Side-chain changes in a minibinder against a VapC45 PIN-like protein

The binder covered a mostly helical surface where acidic side chains lie beside a hydrophobic patch of valine, alanine and phenylalanine. That surface belongs to the target, a VapC45 PIN like domain-containing protein from Actinomycetota. All structures and binding outcomes here were predicted by computer, and none was measured.

Target sequence: MSHPDGLPDLFLDRSLGRIQVPRLLRDSGLRLVTLAEHYGIPSDEDVSDVDWLELAGTEGWAELMKDARIRGRAVEREAVQAFGVRCFCITRQDLTAAQMVERHLNHLDAIAAACQEPGPFIYAVQERRIERLDLNP

Starting design, a 75-residue minibinder: SREMRAAREFLIRASERGDPENAFAYPPMAELVQRGKIRRAQKLIDRMMERQGDSPVFREIRRLLDEAEAEAAAQ

This is the structural model for those sequences.
């Protein structure tokens, strides 16, 4: 497949890992940047949530991430809102890299459709659908 | 610096009670100020003004950030 029209370039934080998820998404034809690629190793380990969320918002990239950081971290929700970031998160902690990739690809059309709206938002990428989360629970 | 502390203190008060509808924005802004990243904080408040329009709180934040930047430049 190719990168859908209207879908921004994707930004992947550390929560999805540096290697397998980015590779599999690229093999599927998606354009993306990882946090490690943008900031360099090991400098990427010192980048704060504010820094990389500011980057994603400034560049207009859609952010892909894993759940635990969004639901448990007010700081991340605050920065998503402050910088207008469009986020999609995996809410399960027990998925393999291949399973995480499959879930994004299965919902890629819905993800692209959501990105027709400006941020801020966070969608949970669930097995059967994507669901918008409340930024101010 | 003195002006950076004043800006940060105002942002904390705004987040706690001065502007609850925008409370989400002030902690990231305060982090930038704490780290000396005044221009990035200025960009953030400018973006908020562009999206939501002007307000007395936004103008006071911008004024305090401008004073902090001017103080830093004088050093």
């Amino acid at each position: 497949m190719s990168h859908p029209d209207g879908l921004p370039d994707l930004f992947l934080d550390r929560s999805l890992g540096r290697i397998q998820v980015p590779r599999l998404l690229r093999d599927s034809g998606l354009r993306l940047v990882t946090l490690a690629e943008h900031y360099g190793i090991p400098s990427d380990e010192d980048v704060s949530d504010v820094d990389w969320l500011e980057l994603a918002g400034t560049e207009g990239w859609a952010e892909l991430m894993k759940d635990a950081r969004i639901r448990g971290r007010a700081v991340e929700r605050e920065a998503v809102q402050a910088f207008g970031v469009r986020c999609f998160c995996i809410t399960r902690q027990d998925l393999t890299a291949a399973q995480m990739v499959e879930r994004h690809l299965n919902h890629l059309d819905a993800i692209a459709a959501a990105c027709q709206e400006p941020g801020p938002f966070i969608y949970a990428v669930q097995e059967r659908r994507i669901e918008r989360l409340d930024l101010n629970p | 610096s003195r002006e950076m502390r004043a800006a940060r203190e105002f942002l904390i008060r705004a987040s706690e009670r001065g502007d609850p509808e925008n409370a989400f924005a002030y902690p990231p802004m305060a982090e930038l100020v704490q780290r000396g990243k005044i221009r990035r904080a200025q960009k953030l408040i400018d973006r908020m003004m562009e999206r939501q329009g002007d307000s007395p709180v936004f103008r006071e934040i911008r004024r305090l950030l401008d004073e902090a930047e001017a103080e830093a430049a004088a050093q």

At the start, the binder's second helix laid Phe24, Pro27 and Pro28 against target Glu78, while its Glu31, Leu32 and Arg35 met the stretch around target Val50. From the third helix, Arg40 paired with target Asp51 and Glu54, and Leu44 and Arg47 rested on target Phe83. Each variant was made from the best design so far and compared with it.

The first variant changed Leu32 to Gln and was predicted to impair binding severely. Leucine had packed against target Val50, and with glutamine the model could not place the binder reliably. A polar amide was probably a poor partner for the valine's methyl groups.

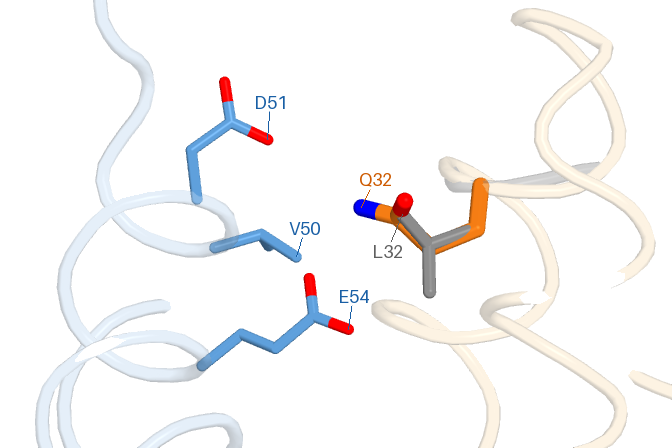
Leu32 to Gln, overlaid on the earlier pose near target Val50, Asp51 and Glu54, with the old side chain gray, the new one orange and target residues blue. Here and below, any dashes link polar atoms that lie close in one sampled model; the discussion ignores those that don't recur across predictions.

Phe24 to His with Glu31 to Tyr was disfavored by the calculation. Phe24 had touched target Glu78, Gln81 and Ala82, while Glu31 had hydrogen-bonded to target Ser48 and leaned on Val50. No dependable pose emerged, and either the smaller, more polar ring at 24 or the loss of the carboxylate at 31 could have been responsible.

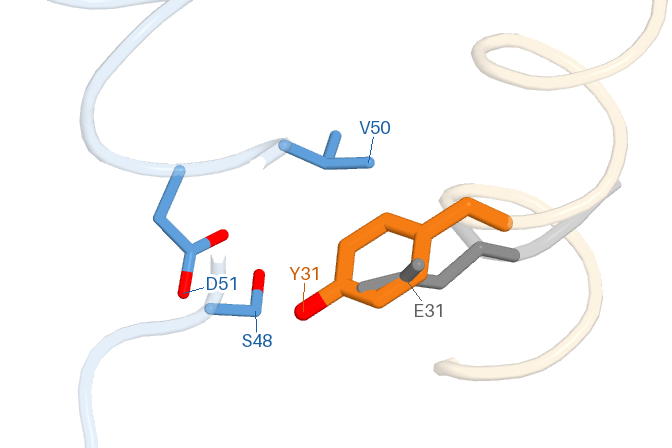
Glu31 to Tyr, overlaid on the earlier pose beside target Ser48, Val50 and Asp51.

Changing Pro27 to Glu and Arg40 to Tyr made the design far less likely to bind, by the model, and left its placement uncertain. Pro27 had sat against target Glu78, and Arg40 had formed salt bridges with target Asp51 and Glu54. Adding a negative charge and removing a positive one plausibly suited this acidic surface badly.

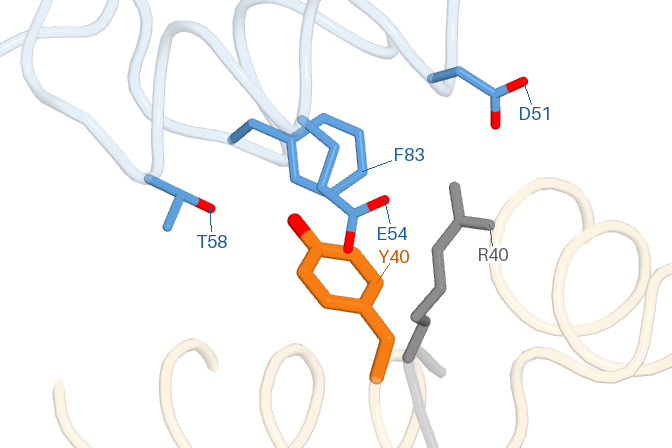
Arg40 to Tyr, overlaid on the earlier pose near target Asp51, Glu54, Thr58 and Phe83.

Leu44 to Tyr with Arg47 to Lys was strongly disfavored by the calculation. Leu44 had nestled against target Ala82 and Phe83, and Arg47 had hydrogen-bonded to the Phe83 backbone. Tyrosine may have been too bulky, or lysine too short, but there was no trustworthy pose to inspect.

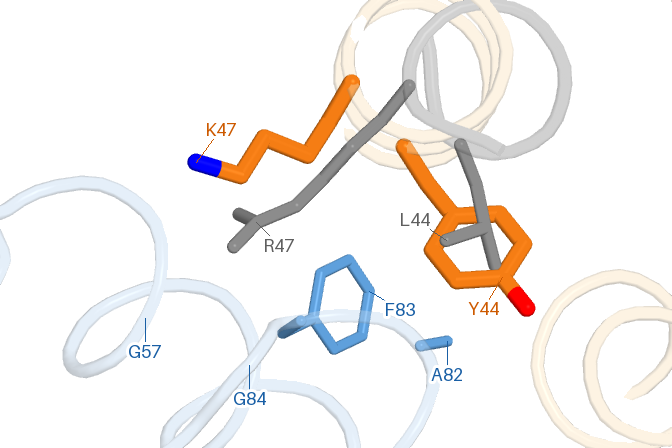
Leu44 to Tyr and Arg47 to Lys, with target Gly57, Ala82, Phe83 and Gly84.

In the third helix, Arg51 to Tyr was predicted to impair binding greatly. The arginine had made no consistent contact with the target, and the variant had no settled pose, so the contacts did not explain the result.

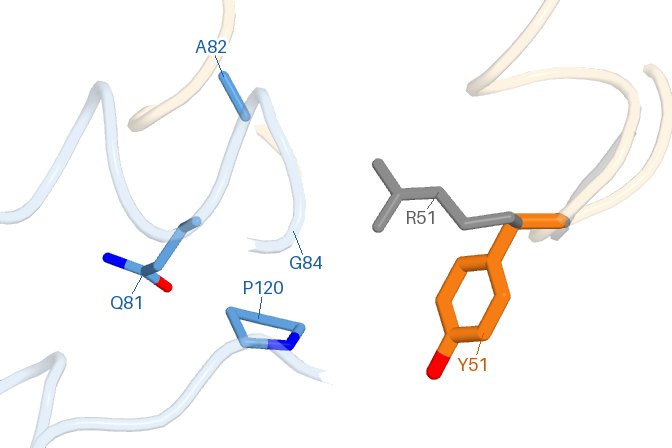
Arg51 to Tyr, overlaid on the earlier pose near target Gln81, Ala82, Gly84 and Pro120.

With Ala25 to Val and Leu32 to Val, the design was much less likely to bind, by the model. Ala25 had only grazed target Ala82, Leu32 had reached target Val50, and the new complex was uncertain. Valine is shorter than leucine and less suited to helices than either original residue, so reach or helix stability may have suffered. The starting design remained the best design so far.

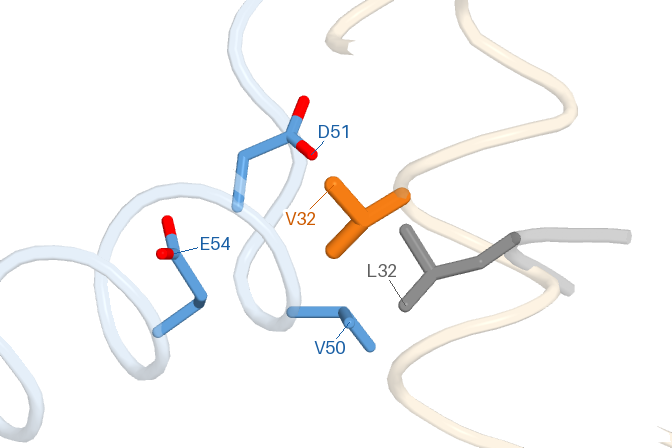
Leu32 to Val, with target Val50, Asp51 and Glu54.

In the second helix, Pro28 to His was predicted to improve binding greatly, and it was carried forward. Proline had rested on target Glu78, whereas histidine hydrogen-bonded to target Glu54 and packed against Phe83. Its flat, polar ring seemed to suit a spot where an acid adjoins an aromatic group, and removing proline may also have relaxed the helix. The binder shifted, so that Phe24 left target Gln81 and gained Val50, Val75 and Ala79. Binder Pro27 came away from target Glu78, and binder Glu31 lost its hydrogen bond to target Ser48.

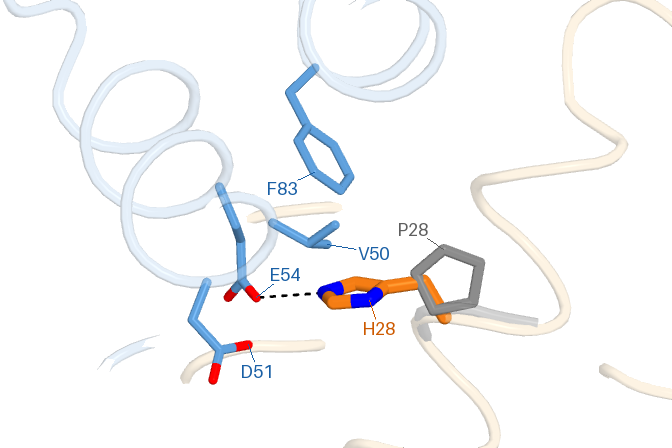
Pro28 to His, with the old binder overlaid on the new pose near target Val50, Asp51, Glu54 and Phe83.

His28 to Asn was heavily disfavored by the calculation. Histidine had engaged both target Glu54 and Phe83, and with asparagine no reliable arrangement was found. Asparagine can also donate a hydrogen bond, which suggested that the ring's reach and packing mattered, and that merely removing proline was not enough.

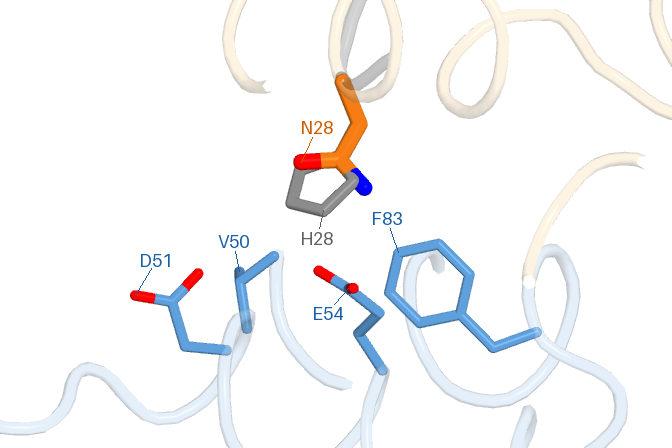
His28 to Asn, overlaid on the earlier pose near target Val50, Asp51, Glu54 and Phe83.

Ala25 to Ile with Arg51 to Gln was predicted to impair binding sharply. In the shifted pose, binder Arg51 had hydrogen-bonded to the backbone of target Ala82 and lain along Phe83 and Gly84, but glutamine made no lasting contact. Ile25 reached target Phe83, where alanine had just brushed Ala82. Meanwhile Phe24 lost target Val50 and Val75, and Leu44 traded target Thr58 for Glu54. Either the added bulk or the lost backbone bond could have unseated Phe24.

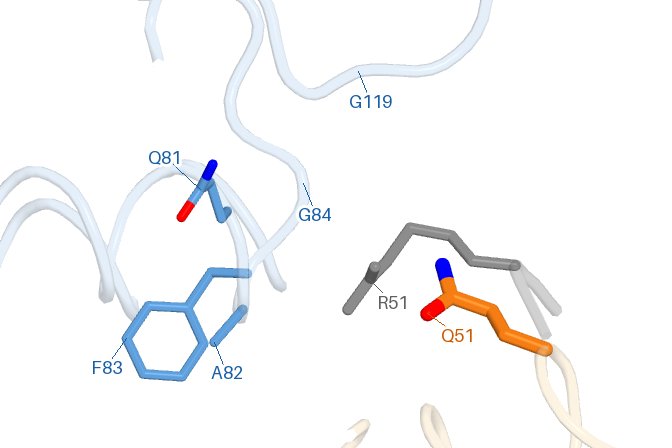
Arg51 to Gln, with target Gln81, Ala82, Phe83 and Gly84.

Changing Arg35 to Asn and Arg51 to His left the design far less likely to bind, by the model. Asn35 lost the salt bridge to target Asp51. His51 still bonded to the target backbone, at Ala82 and Gly84, and touched Pro118. Binder Leu44 and Arg47 also gained contacts, though Phe24 lost target Ala82. The new contacts apparently could not make up for removing positive charges opposite an acidic surface.

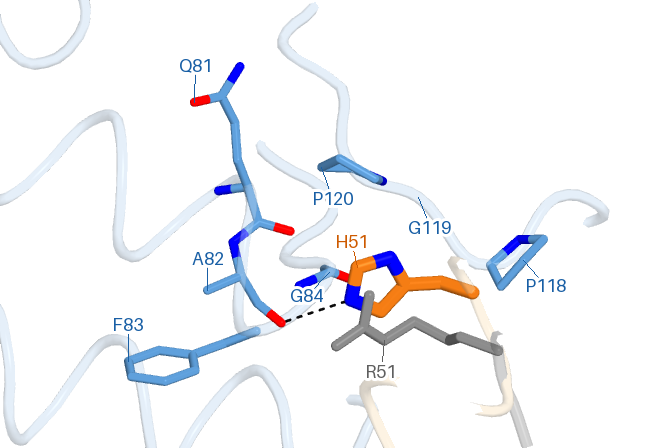
Arg51 to His, with target Ala82, Phe83, Gly84 and Pro118 among the residues drawn.

Phe24 to Trp with Lys43 to Leu was strongly disfavored by the calculation, which gave no clear pose. Phe24 had sat among target Val50, Val75, Glu78, Ala79, Ala82 and Phe83. Lys43, on the third helix, had lain against target Thr58 and formed a salt bridge with Glu59. Tryptophan may have overfilled the hydrophobic site, and leucine could not supply the charge.

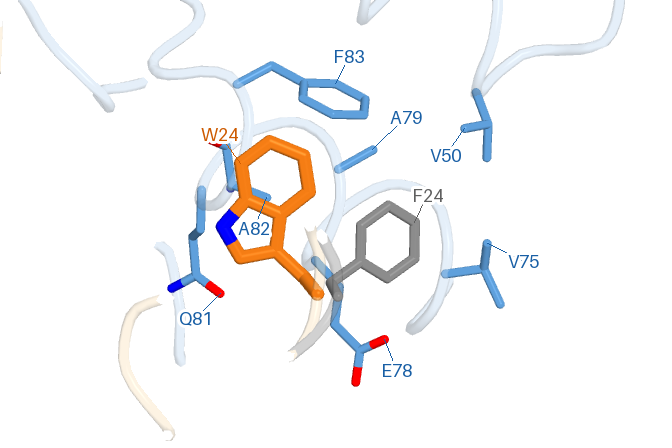
Phe24 to Trp, overlaid on the earlier pose among target Val50, Val75, Ala79 and Phe83.

At the same positions, Phe24 to Arg with Lys43 to Val was predicted to impair binding severely. Again the binder could not be placed with confidence. Arginine brought charge to a largely nonpolar site, but both variants also removed the salt bridge to target Glu59, so neither isolated the role of Phe24.

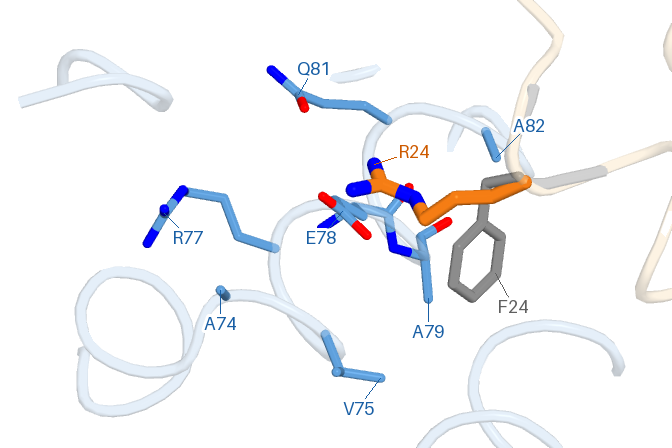
Phe24 to Arg, overlaid on the earlier pose near target Val75, Glu78, Ala79 and Ala82.

Met4 to Phe, in the first helix, with Pro27 to Arg, in the second, was favored by the calculation, and both changes were kept. Neither position touched the target steadily before or after, although binder His28 gained contact with target Val50. Replacing proline may have steadied the helix, and arginine may have complemented the target's negative charge from a distance, but the gain could not be assigned to either change.

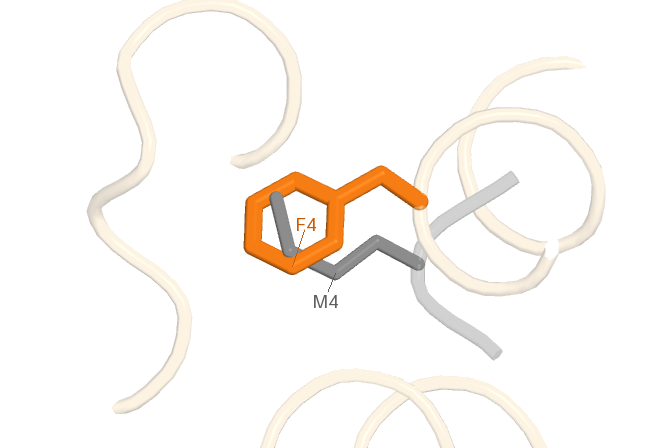
Met4 to Phe, with no target residue close enough to draw.

Arg40 to Lys with Leu44 to Ile made the design much less likely to bind, by the model. Arg40 had bridged target Asp51 and Glu54, Leu44 had packed against target Thr58 and Phe83, and the variant lacked a dependable pose. Charge and hydrophobicity were preserved, so shape probably mattered: lysine spans two carboxylates less readily than arginine, and isoleucine branches closer to the backbone than leucine.

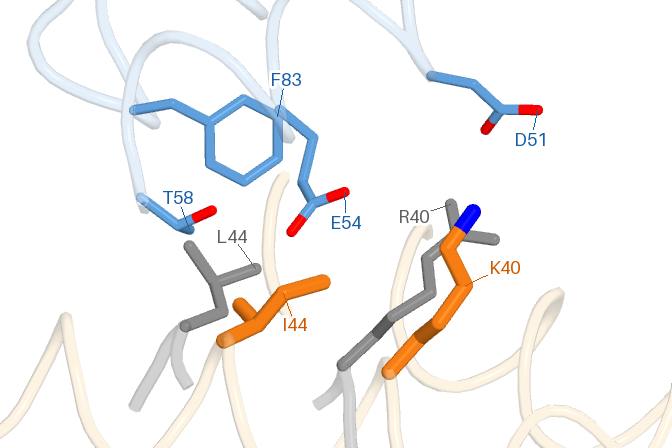
Leu44 to Ile and Arg40 to Lys, with target Asp51, Glu54, Thr58 and Phe83.

Asn22 to Asp with Arg47 to Lys was predicted to leave binding about the same, and the pair was not kept. Position 22, in the second helix, had no regular target contact with either residue. Lys47 stayed against target Thr58 but lost the arginine's hydrogen bond to the Gly57 backbone, suggesting that this bond contributed little.

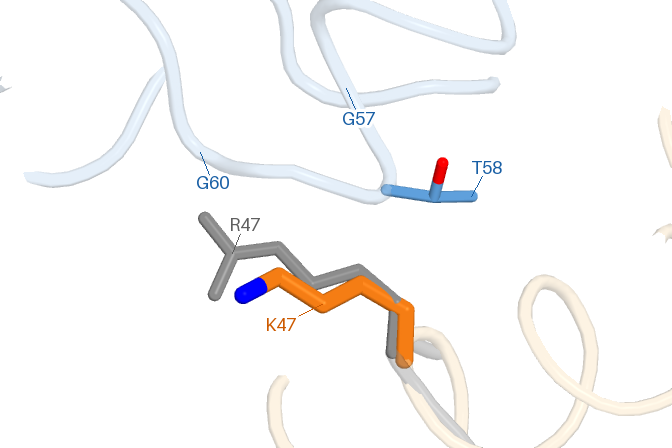
Arg47 to Lys, with target Gly57, Thr58 and Gly60.

Phe24 to Tyr with Arg35 to Tyr was heavily disfavored by the calculation. Tyr24 kept target Glu78, Ala79, Ala82 and Phe83 but lost Val50 and Val75, and binder His28 also parted from Val50. Tyr35 gave up the salt bridge to target Asp51. The cost could have come from a hydroxyl near the valines, from the missing charge, or from both.

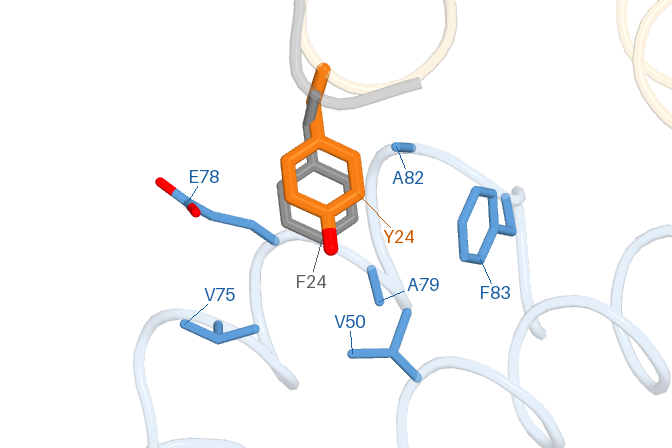
Phe24 to Tyr, with target Val50, Val75, Glu78, Ala79, Ala82 and Phe83.

The best design overall carried Met4 to Phe, Pro27 to Arg and Pro28 to His. By the model, it was far more likely to bind than the starting design, and its interface was predicted with confidence.

Final design: SREFRAAREFLIRASERGDPENAFAYRHMAELVQRGKIRRAQKLIDRMMERQGDSPVFREIRRLLDEAEAEAAAQ

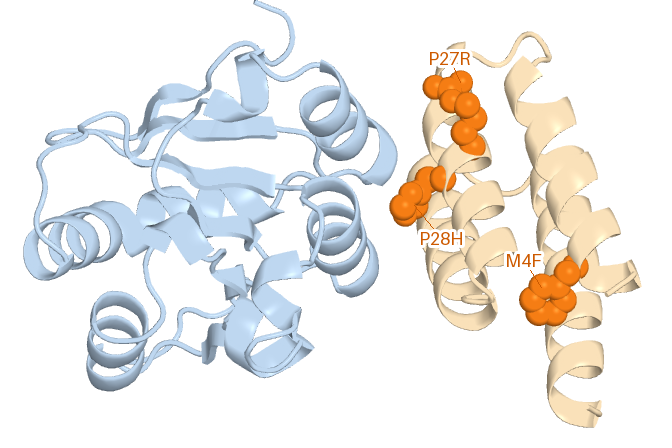
The final complex, with the target pale blue, the binder pale orange and side chains that differ from the start as orange spheres.

The predictions favored a binder with a closely fitted hydrophobic center. Phenylalanine at 24 lay among target Val50, Val75, Ala79 and Phe83, while histidine at 28, the best-isolated preference, combined a hydrogen bond to target Glu54 with packing on Phe83. Leucines at 32 and 44 packed alongside. Around this center, the favored design used long, positive side chains: Arg35, Arg40 and Lys43 for target Asp51, Glu54 and Glu59, and Arg51 for the target backbone at Ala82 and Phe83. It had no proline at 27 or 28, and it tolerated Asp22 with Lys47. Although most evidence came from paired changes, the predictions argued against larger or more polar residues at 24, asparagine at 28, polar or shorter residues at 32, removal of those positive charges, and even conservative swaps made together at 40 and 44.